# Swapping side chains on a minibinder for a terminase small subunit

The target is the terminase small subunit of an Alphaproteobacteria bacterium.

Target sequence: MTDAAKNNQEIDQELDALATIIKRAERDLADDKMLTIGGLPERTQAVCAKVAEMPVEDGRQYTARLNALISELDTLGKNIASQQQDLLERLTKMDDENPAQNEPEQNGPGQT

The site spans several helices and a loop. The starting design, a 69-residue minibinder, lay along it mainly through its first helix.

Starting binder: MKKILKILEIKLEIQEIIIELKKIILKFLKDFGEPNEKTAFFYKEIYEKEKAIKKLKKEIRELKRKIKK

Modelled complex:
């Protein structure tokens, strides 16, 4: 296996992994679960470094996939903004019903 | 408030990832000799996103301060 072919395979695999993480985050957001994108910043920087070292003719082939990732990330960001607005509205409602409840509540069972 | 802070931090991470991806695309547009109009568009998008990231970082710092009170 040539060094160039091995690099392309690793980059393709990493781009697929990033897309999977983004899709999982979208699914978790839709299910109102705790959102996590752990590892995404580090892995993106690593793949960007590998792509940036490629000859321009080889690296250019990835621009469509990078744009697709940007589109998915834009969609995720817009959906997170909607969830943030929903949360703010819920918190405002709770303040109206329980105005004295600005204190931290106990987080779980077993508090004295 | 703490859930809102977590959401803001994730938004920041997403925007930083997007700007890194745009910078790589811009690099190849420039290196391949694409027209100046197309590269100028990407420069403007990156510049505006950097401003938005700065503002978001400020919001996060302010919210962290309020939570400590």
């Amino acid at each position: 296996m040539t060094d160039a072919a091995k690099n392309n395979q690793e980059i393709d695999q990493e781009l697929d992994a990033l897309a999977t993480i983004i899709k999982r985050a979208e699914r978790d957001l839709a299910d109102d679960k705790m959102l996590t994108i752990g590892g995404l910043p580090e892995r993106t920087q690593a793949v960007c470094a590998k792509v940036a070292e490629m000859p321009v003719e080889d690296g250019r082939q990835y621009t469509a996939r990078l744009n697709a990732l940007i589109s998915e990330l834009d969609t995720l960001g817009k959906n997170i903004a909607s969830q943030q607005q929903d949360l703010l509205e819920r918190l405002t409602k709770m303040d109206d019903e329980n105005p004295a409840q600005n204190e931290p509540e106990q987080n779980g069972p077993g508090q004295t | 408030m703490k859930k809102i802070l977590k959401i803001l931090e994730i938004k920041l991470e997403i925007q930083e990832i997007i700007i890194e991806l745009k910078k790589i695309i811009l690099k190849f547009l420039k290196d391949f000799g694409e027209p100046n109009e197309k590269t100028a568009f990407f420069y403007k998008e990156i510049y505006e996103k950097e401003k938005a990231i700065k503002k978001l970082k400020k919001e996060i710092r302010e919210l962290k301060r309020k939570i400590k009170k």

Every structure and binding outcome here was computed rather than measured. Each variant was compared with the parent sequence, the best design up to that point, which stayed in place unless a variant improved on it. Residues belong to the binder unless identified as the target's.

## Lys3→Gln + Ile10→Ala + Glu13→Asp

This variant was predicted to be affinity-neutral. Gln3 only grazed target Leu87, Ala10 loosened its hold on target Leu35 and Ile37, and Asp13 kept target Pro41 but lost Ile37. Full packing at these positions appeared dispensable.

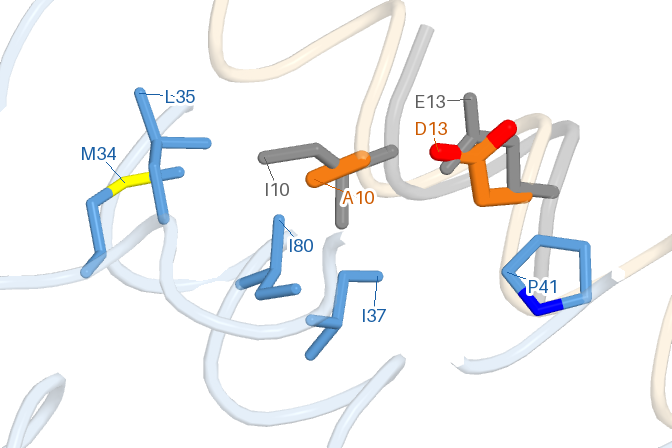
Ile10→Ala and Glu13→Asp near target Leu35, Ile37 and Pro41, with old side chains gray, new ones orange and target residues blue. The close-ups each come from a single predicted structure, whose polar contacts are dashed; only those that persist from model to model count as bonds in the text.

## Leu8→His + Leu21→Lys + Lys27→Val

With these swaps applied, predicted binding fell sharply. The variant could not be placed reliably on the target. Leu21 had rested against target Thr44 and Ile70, so burying a charge there was a plausible cause, though the other swaps may have contributed.

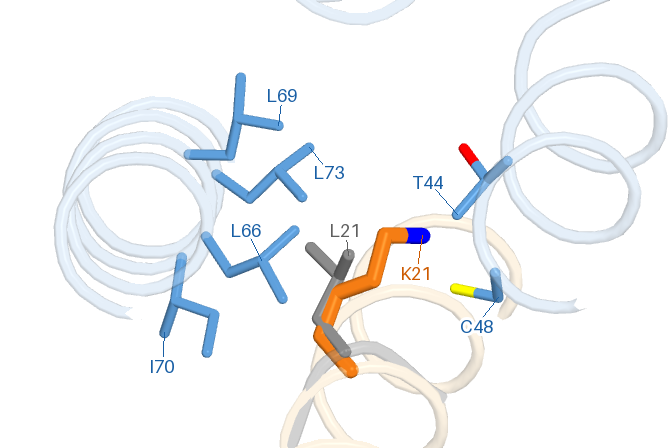
Leu21→Lys, overlaid on the parent's pose, near target Thr44, Leu66, Ile70 and Leu73.

## Glu13→Leu + Ile17→Thr + Phe32→Ala

For this combination, the model expected binding to hold. Leu13 covered target Ile37 and Pro41, as glutamate had. Thr17, branched like isoleucine, retained target Leu40, Thr44 and Leu73 while losing Pro41. Ala32 gave up target Val56.

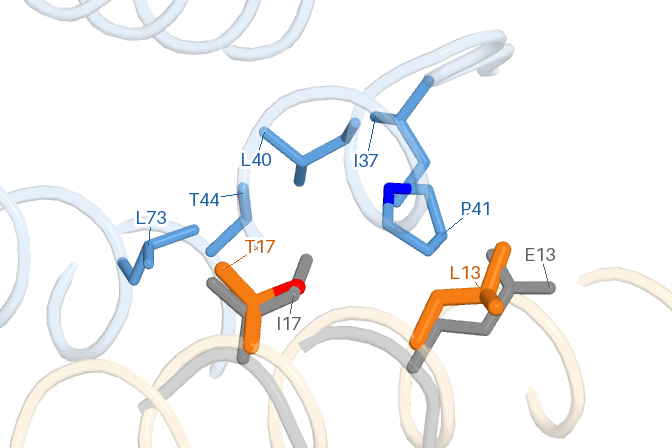
Ile17→Thr and Glu13→Leu beside target Ile37, Leu40, Pro41, Thr44 and Leu73.

## Lys6→Arg + Ile14→Val + Ile17→Val

These swaps were classed as neutral for predicted affinity. Val17 preserved isoleucine's contacts despite being a carbon shorter. Val14 kept target Leu73 but lost Leu76, and Arg6 found no lasting partner where lysine had brushed target Met34.

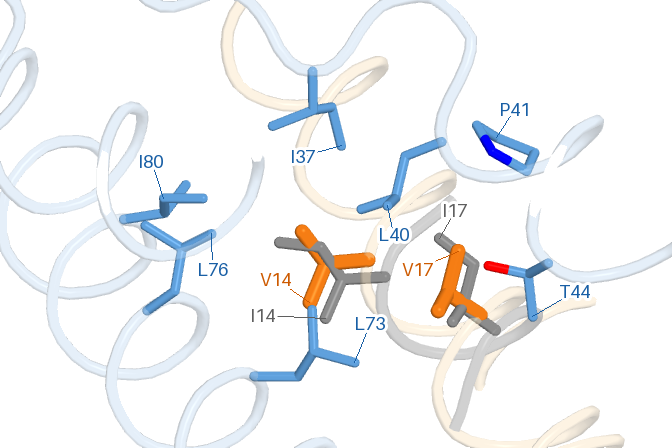
Ile17→Val and Ile14→Val facing target Leu40, Thr44, Leu73 and Leu76.

## Leu8→Lys + Ile17→Ser + Ile18→Lys

When these swaps were made, modelled binding went down. Ser17 lost target Pro41 and Leu73, the latter a contact that threonine and valine had kept. Lys18 still touched target Leu73 and formed a salt bridge with Asp74, while position 8 remained marginal. The new charge pair may not have repaid the lost nonpolar packing.

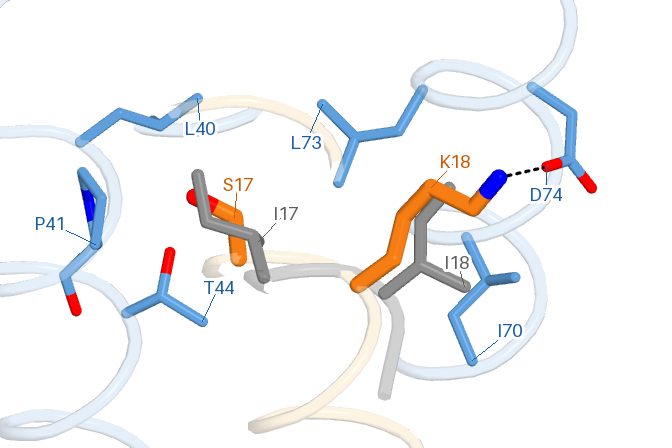
Ile17→Ser and Ile18→Lys near target Leu40, Thr44, Leu73 and Asp74.

## Ile7→Val + Lys27→Tyr + Phe42→Met

The model expected little change in binding here. Val7 still met target Gln84, and Tyr27 leaned on target Val56 instead of Ala52. In the second helix, Met42 lost phenylalanine's faint contact with target Asn67.

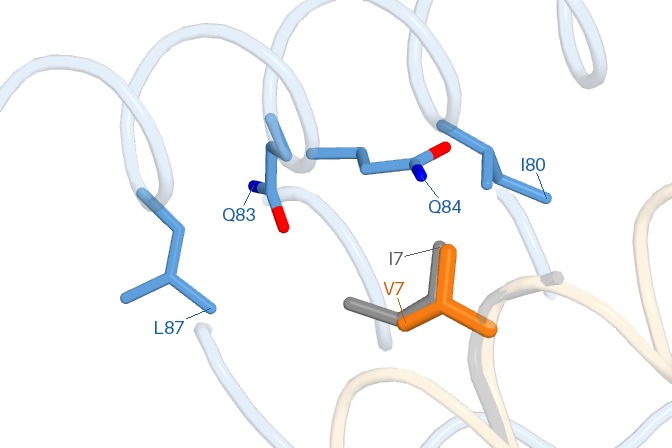
Ile7→Val beside target Ile80, Gln83, Gln84 and Leu87.

## Glu13→Lys + Ile14→Leu + Ile24→Val

The prediction for this set was affinity-neutral. Lys13 kept target Ile37 despite the reversed charge. Leu14 traded target Leu73 for Ile37, and Val24 added target Val51 to Cys48 and Leu66. These nonpolar patches seemed to accept several aliphatic shapes.

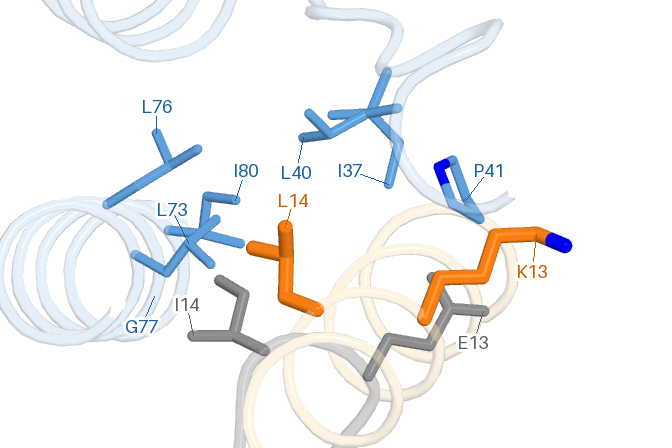
Ile14→Leu and Glu13→Lys near target Ile37, Pro41, Leu73 and Leu76.

## Lys22→Ser + Ile25→Thr + Lys27→Tyr

With these changes, computed binding stayed flat. Ser22 scarcely reached target Ile70, Thr25 shifted from target Leu66 and Asn67 to Thr63, and Tyr27 made no persistent contact. This stretch apparently tolerated small polar residues.

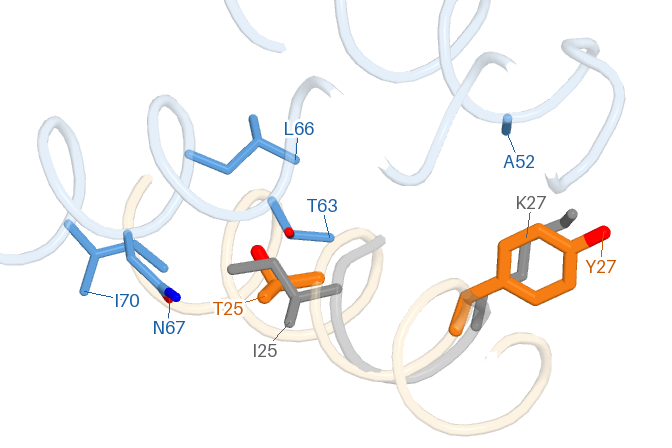
Ile25→Thr and Lys27→Tyr near target Ala52, Thr63, Leu66 and Asn67.

## Lys3→Tyr + Lys27→Arg

For this pair, the model expected binding to remain level. Tyr3 added target Met34 to its Leu87 contact, while Arg27 drew back from target Ala52. The aromatic ring brought no evident benefit.

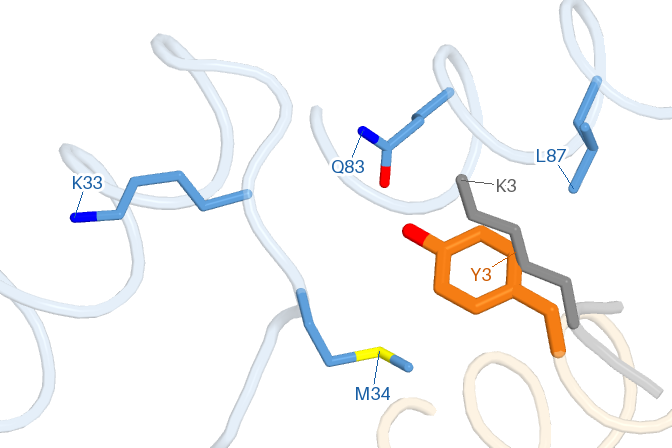
Lys3→Tyr beside target Met34 and Leu87.

## Ile7→Leu + Phe42→Leu

This variant was predicted to be affinity-enhancing and became the parent sequence. Ile7 had packed against target Gln84 alone, whereas leucine, which branches farther from the backbone, also reached Ile80 and Gln83. Leu8 settled against target Gln84, although Lys11 lost its hydrogen bond to that residue and its packing on target Ile80. Leu42 made no stable target contact, making Leu7 the likelier, though unproven, contributor.

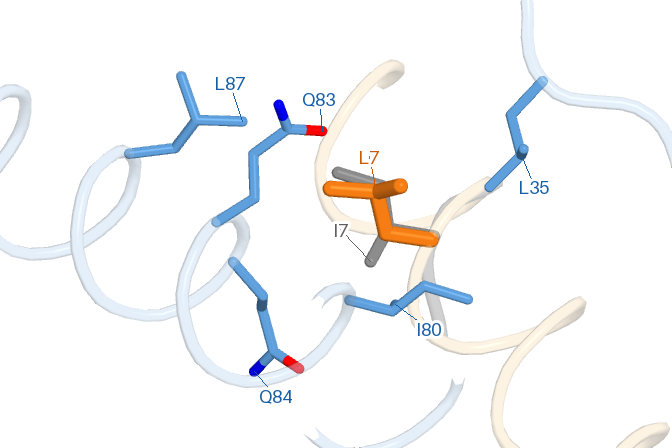
Ile7→Leu beside target Ile80, Gln83 and Gln84.

## Ile18→Arg + Leu21→Trp

Once these swaps were applied, predicted binding dropped steeply. Arg18 formed a salt bridge with target Asp74. Trp21 kept target Thr44 and Ile70 and also pressed against the target's Leu18, Cys48, Leu66, Leu69 and Leu73. Extra contacts need not mean a better fit: the ring may have crowded a space suited to leucine, though Arg18 could share responsibility.

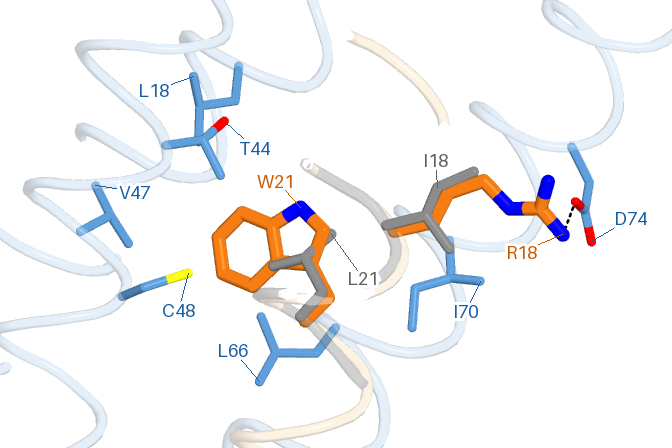
Leu21→Trp and Ile18→Arg among target Thr44, Cys48, Leu66, Ile70 and Asp74.

## Glu13→Gln + Glu34→Lys

Here the model expected binding to hold steady. Gln13 retained target Ile37 and Pro41. In the binder's loop, Lys34 abolished the salt bridge to target Arg60, suggesting that this pairing contributed little.

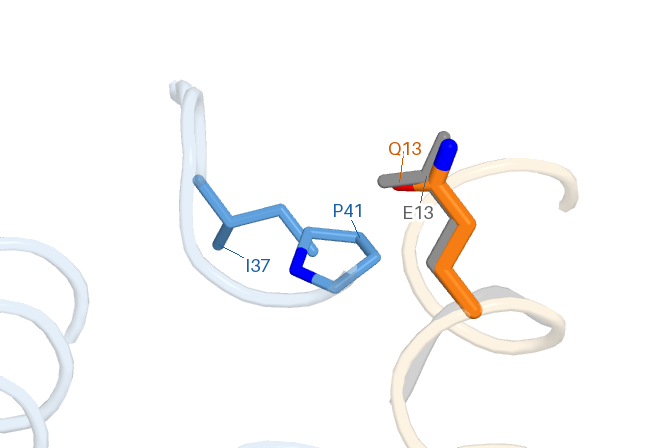
Glu13→Gln beside target Ile37 and Pro41.

## Glu20→Asp + Ile24→Arg

The computed classification was affinity-neutral. Asp20, like glutamate, only skimmed target Gln45. Arg24 kept target Cys48 but lost Leu66, its long flexible chain perhaps letting the charge escape toward solvent.

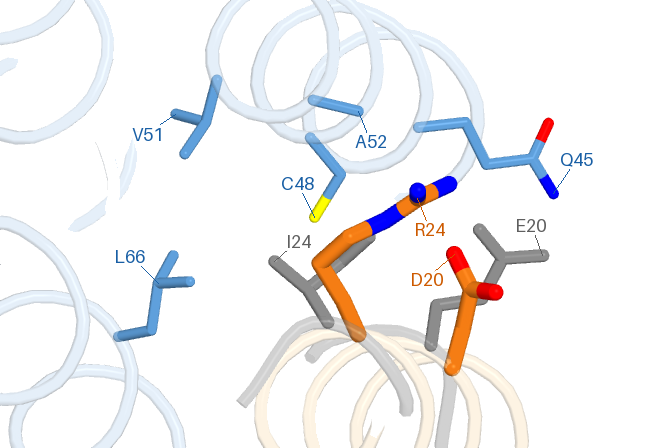
Ile24→Arg and Glu20→Asp near target Gln45, Cys48 and Leu66.

## Ile10→Asp + Glu13→Leu + Phe28→Ile

With these swaps, predicted binding went up, and the variant became the parent sequence. Ile28 kept target Val51 and Gly59 and exchanged Val56 for Arg60 and Thr63. Asp10 and Leu13 retained their predecessors' partners. Lys6 gained a hydrogen bond to the backbone of target Leu35, and Ile14 reached target Ile37. The helix may have seated better at both ends, but no swap could be credited alone.

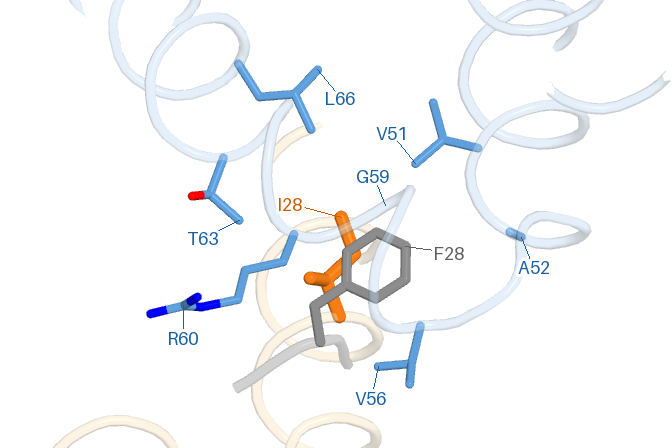
Phe28→Ile among target Val51, Val56, Gly59, Arg60 and Thr63.

## Leu13→Met + Ile24→Ala + Phe32→Ser

For this trio, the model expected essentially unchanged binding. Met13 matched leucine's contacts. Ala24 kept target Cys48 but lost Val51 and Ala52, and Ser32 only brushed target Val56 and Arg60. The contacts did not explain why so much trimming was tolerated.

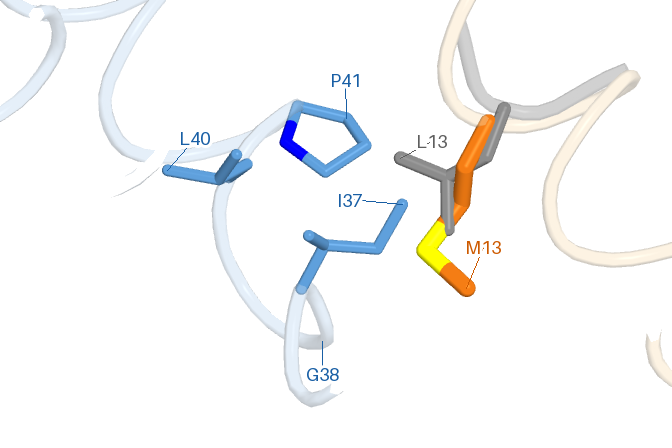
Leu13→Met beside target Ile37 and Pro41.

## Ile17→Thr + Glu20→Ile + Ile24→Leu

This set was predicted to enhance affinity and was carried forward. Where Glu20 had hardly touched the target, Ile20 packed against its Pro41, Thr44, Gln45 and Cys48. Leu24 added target Leu66, while Thr17 again lost target Pro41. Broader nonpolar coverage around target Cys48 plausibly helped, although the swaps were not tested separately.

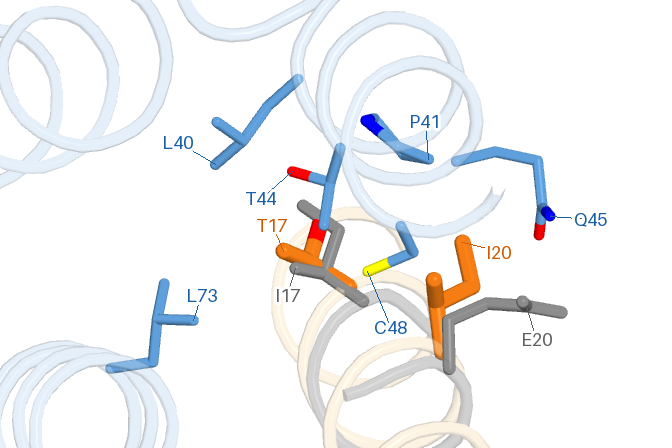
Ile17→Thr and Glu20→Ile facing target Leu40, Pro41, Thr44, Gln45 and Cys48.

## The final design and what the predictions favor

That last variant was the best overall, with a confidently modelled interface and far better predicted binding than the start. It carried Ile7→Leu + Ile10→Asp + Glu13→Leu + Ile17→Thr + Glu20→Ile + Ile24→Leu + Phe28→Ile + Phe42→Leu.

Final binder: MKKILKLLEDKLLIQETIIILKKLILKILKDFGEPNEKTAFLYKEIYEKEKAIKKLKKEIRELKRKIKK

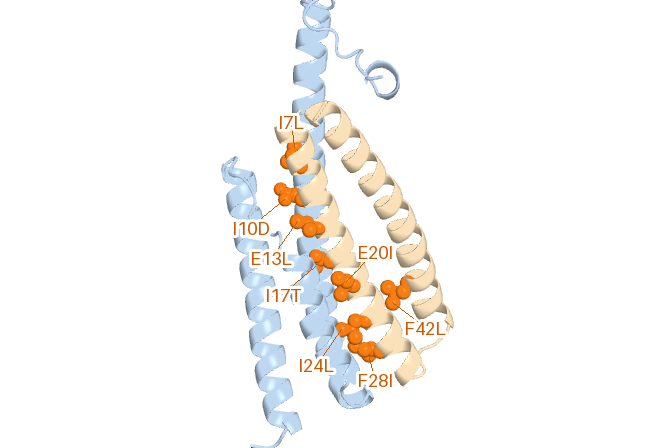
The final complex, with the target pale blue, the binder pale orange and side chains that differ from the start as orange spheres.

The predictions favor a long helix with a largely aliphatic face. At its center, Leu21 meets target Thr44, Leu69 and Ile70, while Ile14, Ile18 and a branched residue at 17 (isoleucine, valine or threonine) surround target Leu73. Ile20 and Leu24 cover the patch around target Cys48. Toward one end, Ile4 meets target Leu87, Leu88 and Leu91, and Leu7 meets target Ile80 and Gln84. Toward the other, Ile28 rests on target Arg60 and Thr63. Positions 3, 10, 13, 27 and 32 accept varied chemistry.

The predictions argue against lysine or tryptophan at 21 and, less firmly, serine at 17 or a positive residue at 18, though each was tried only alongside other swaps. Overall, they favor well-fitted, medium-sized nonpolar side chains over added bulk or new salt bridges.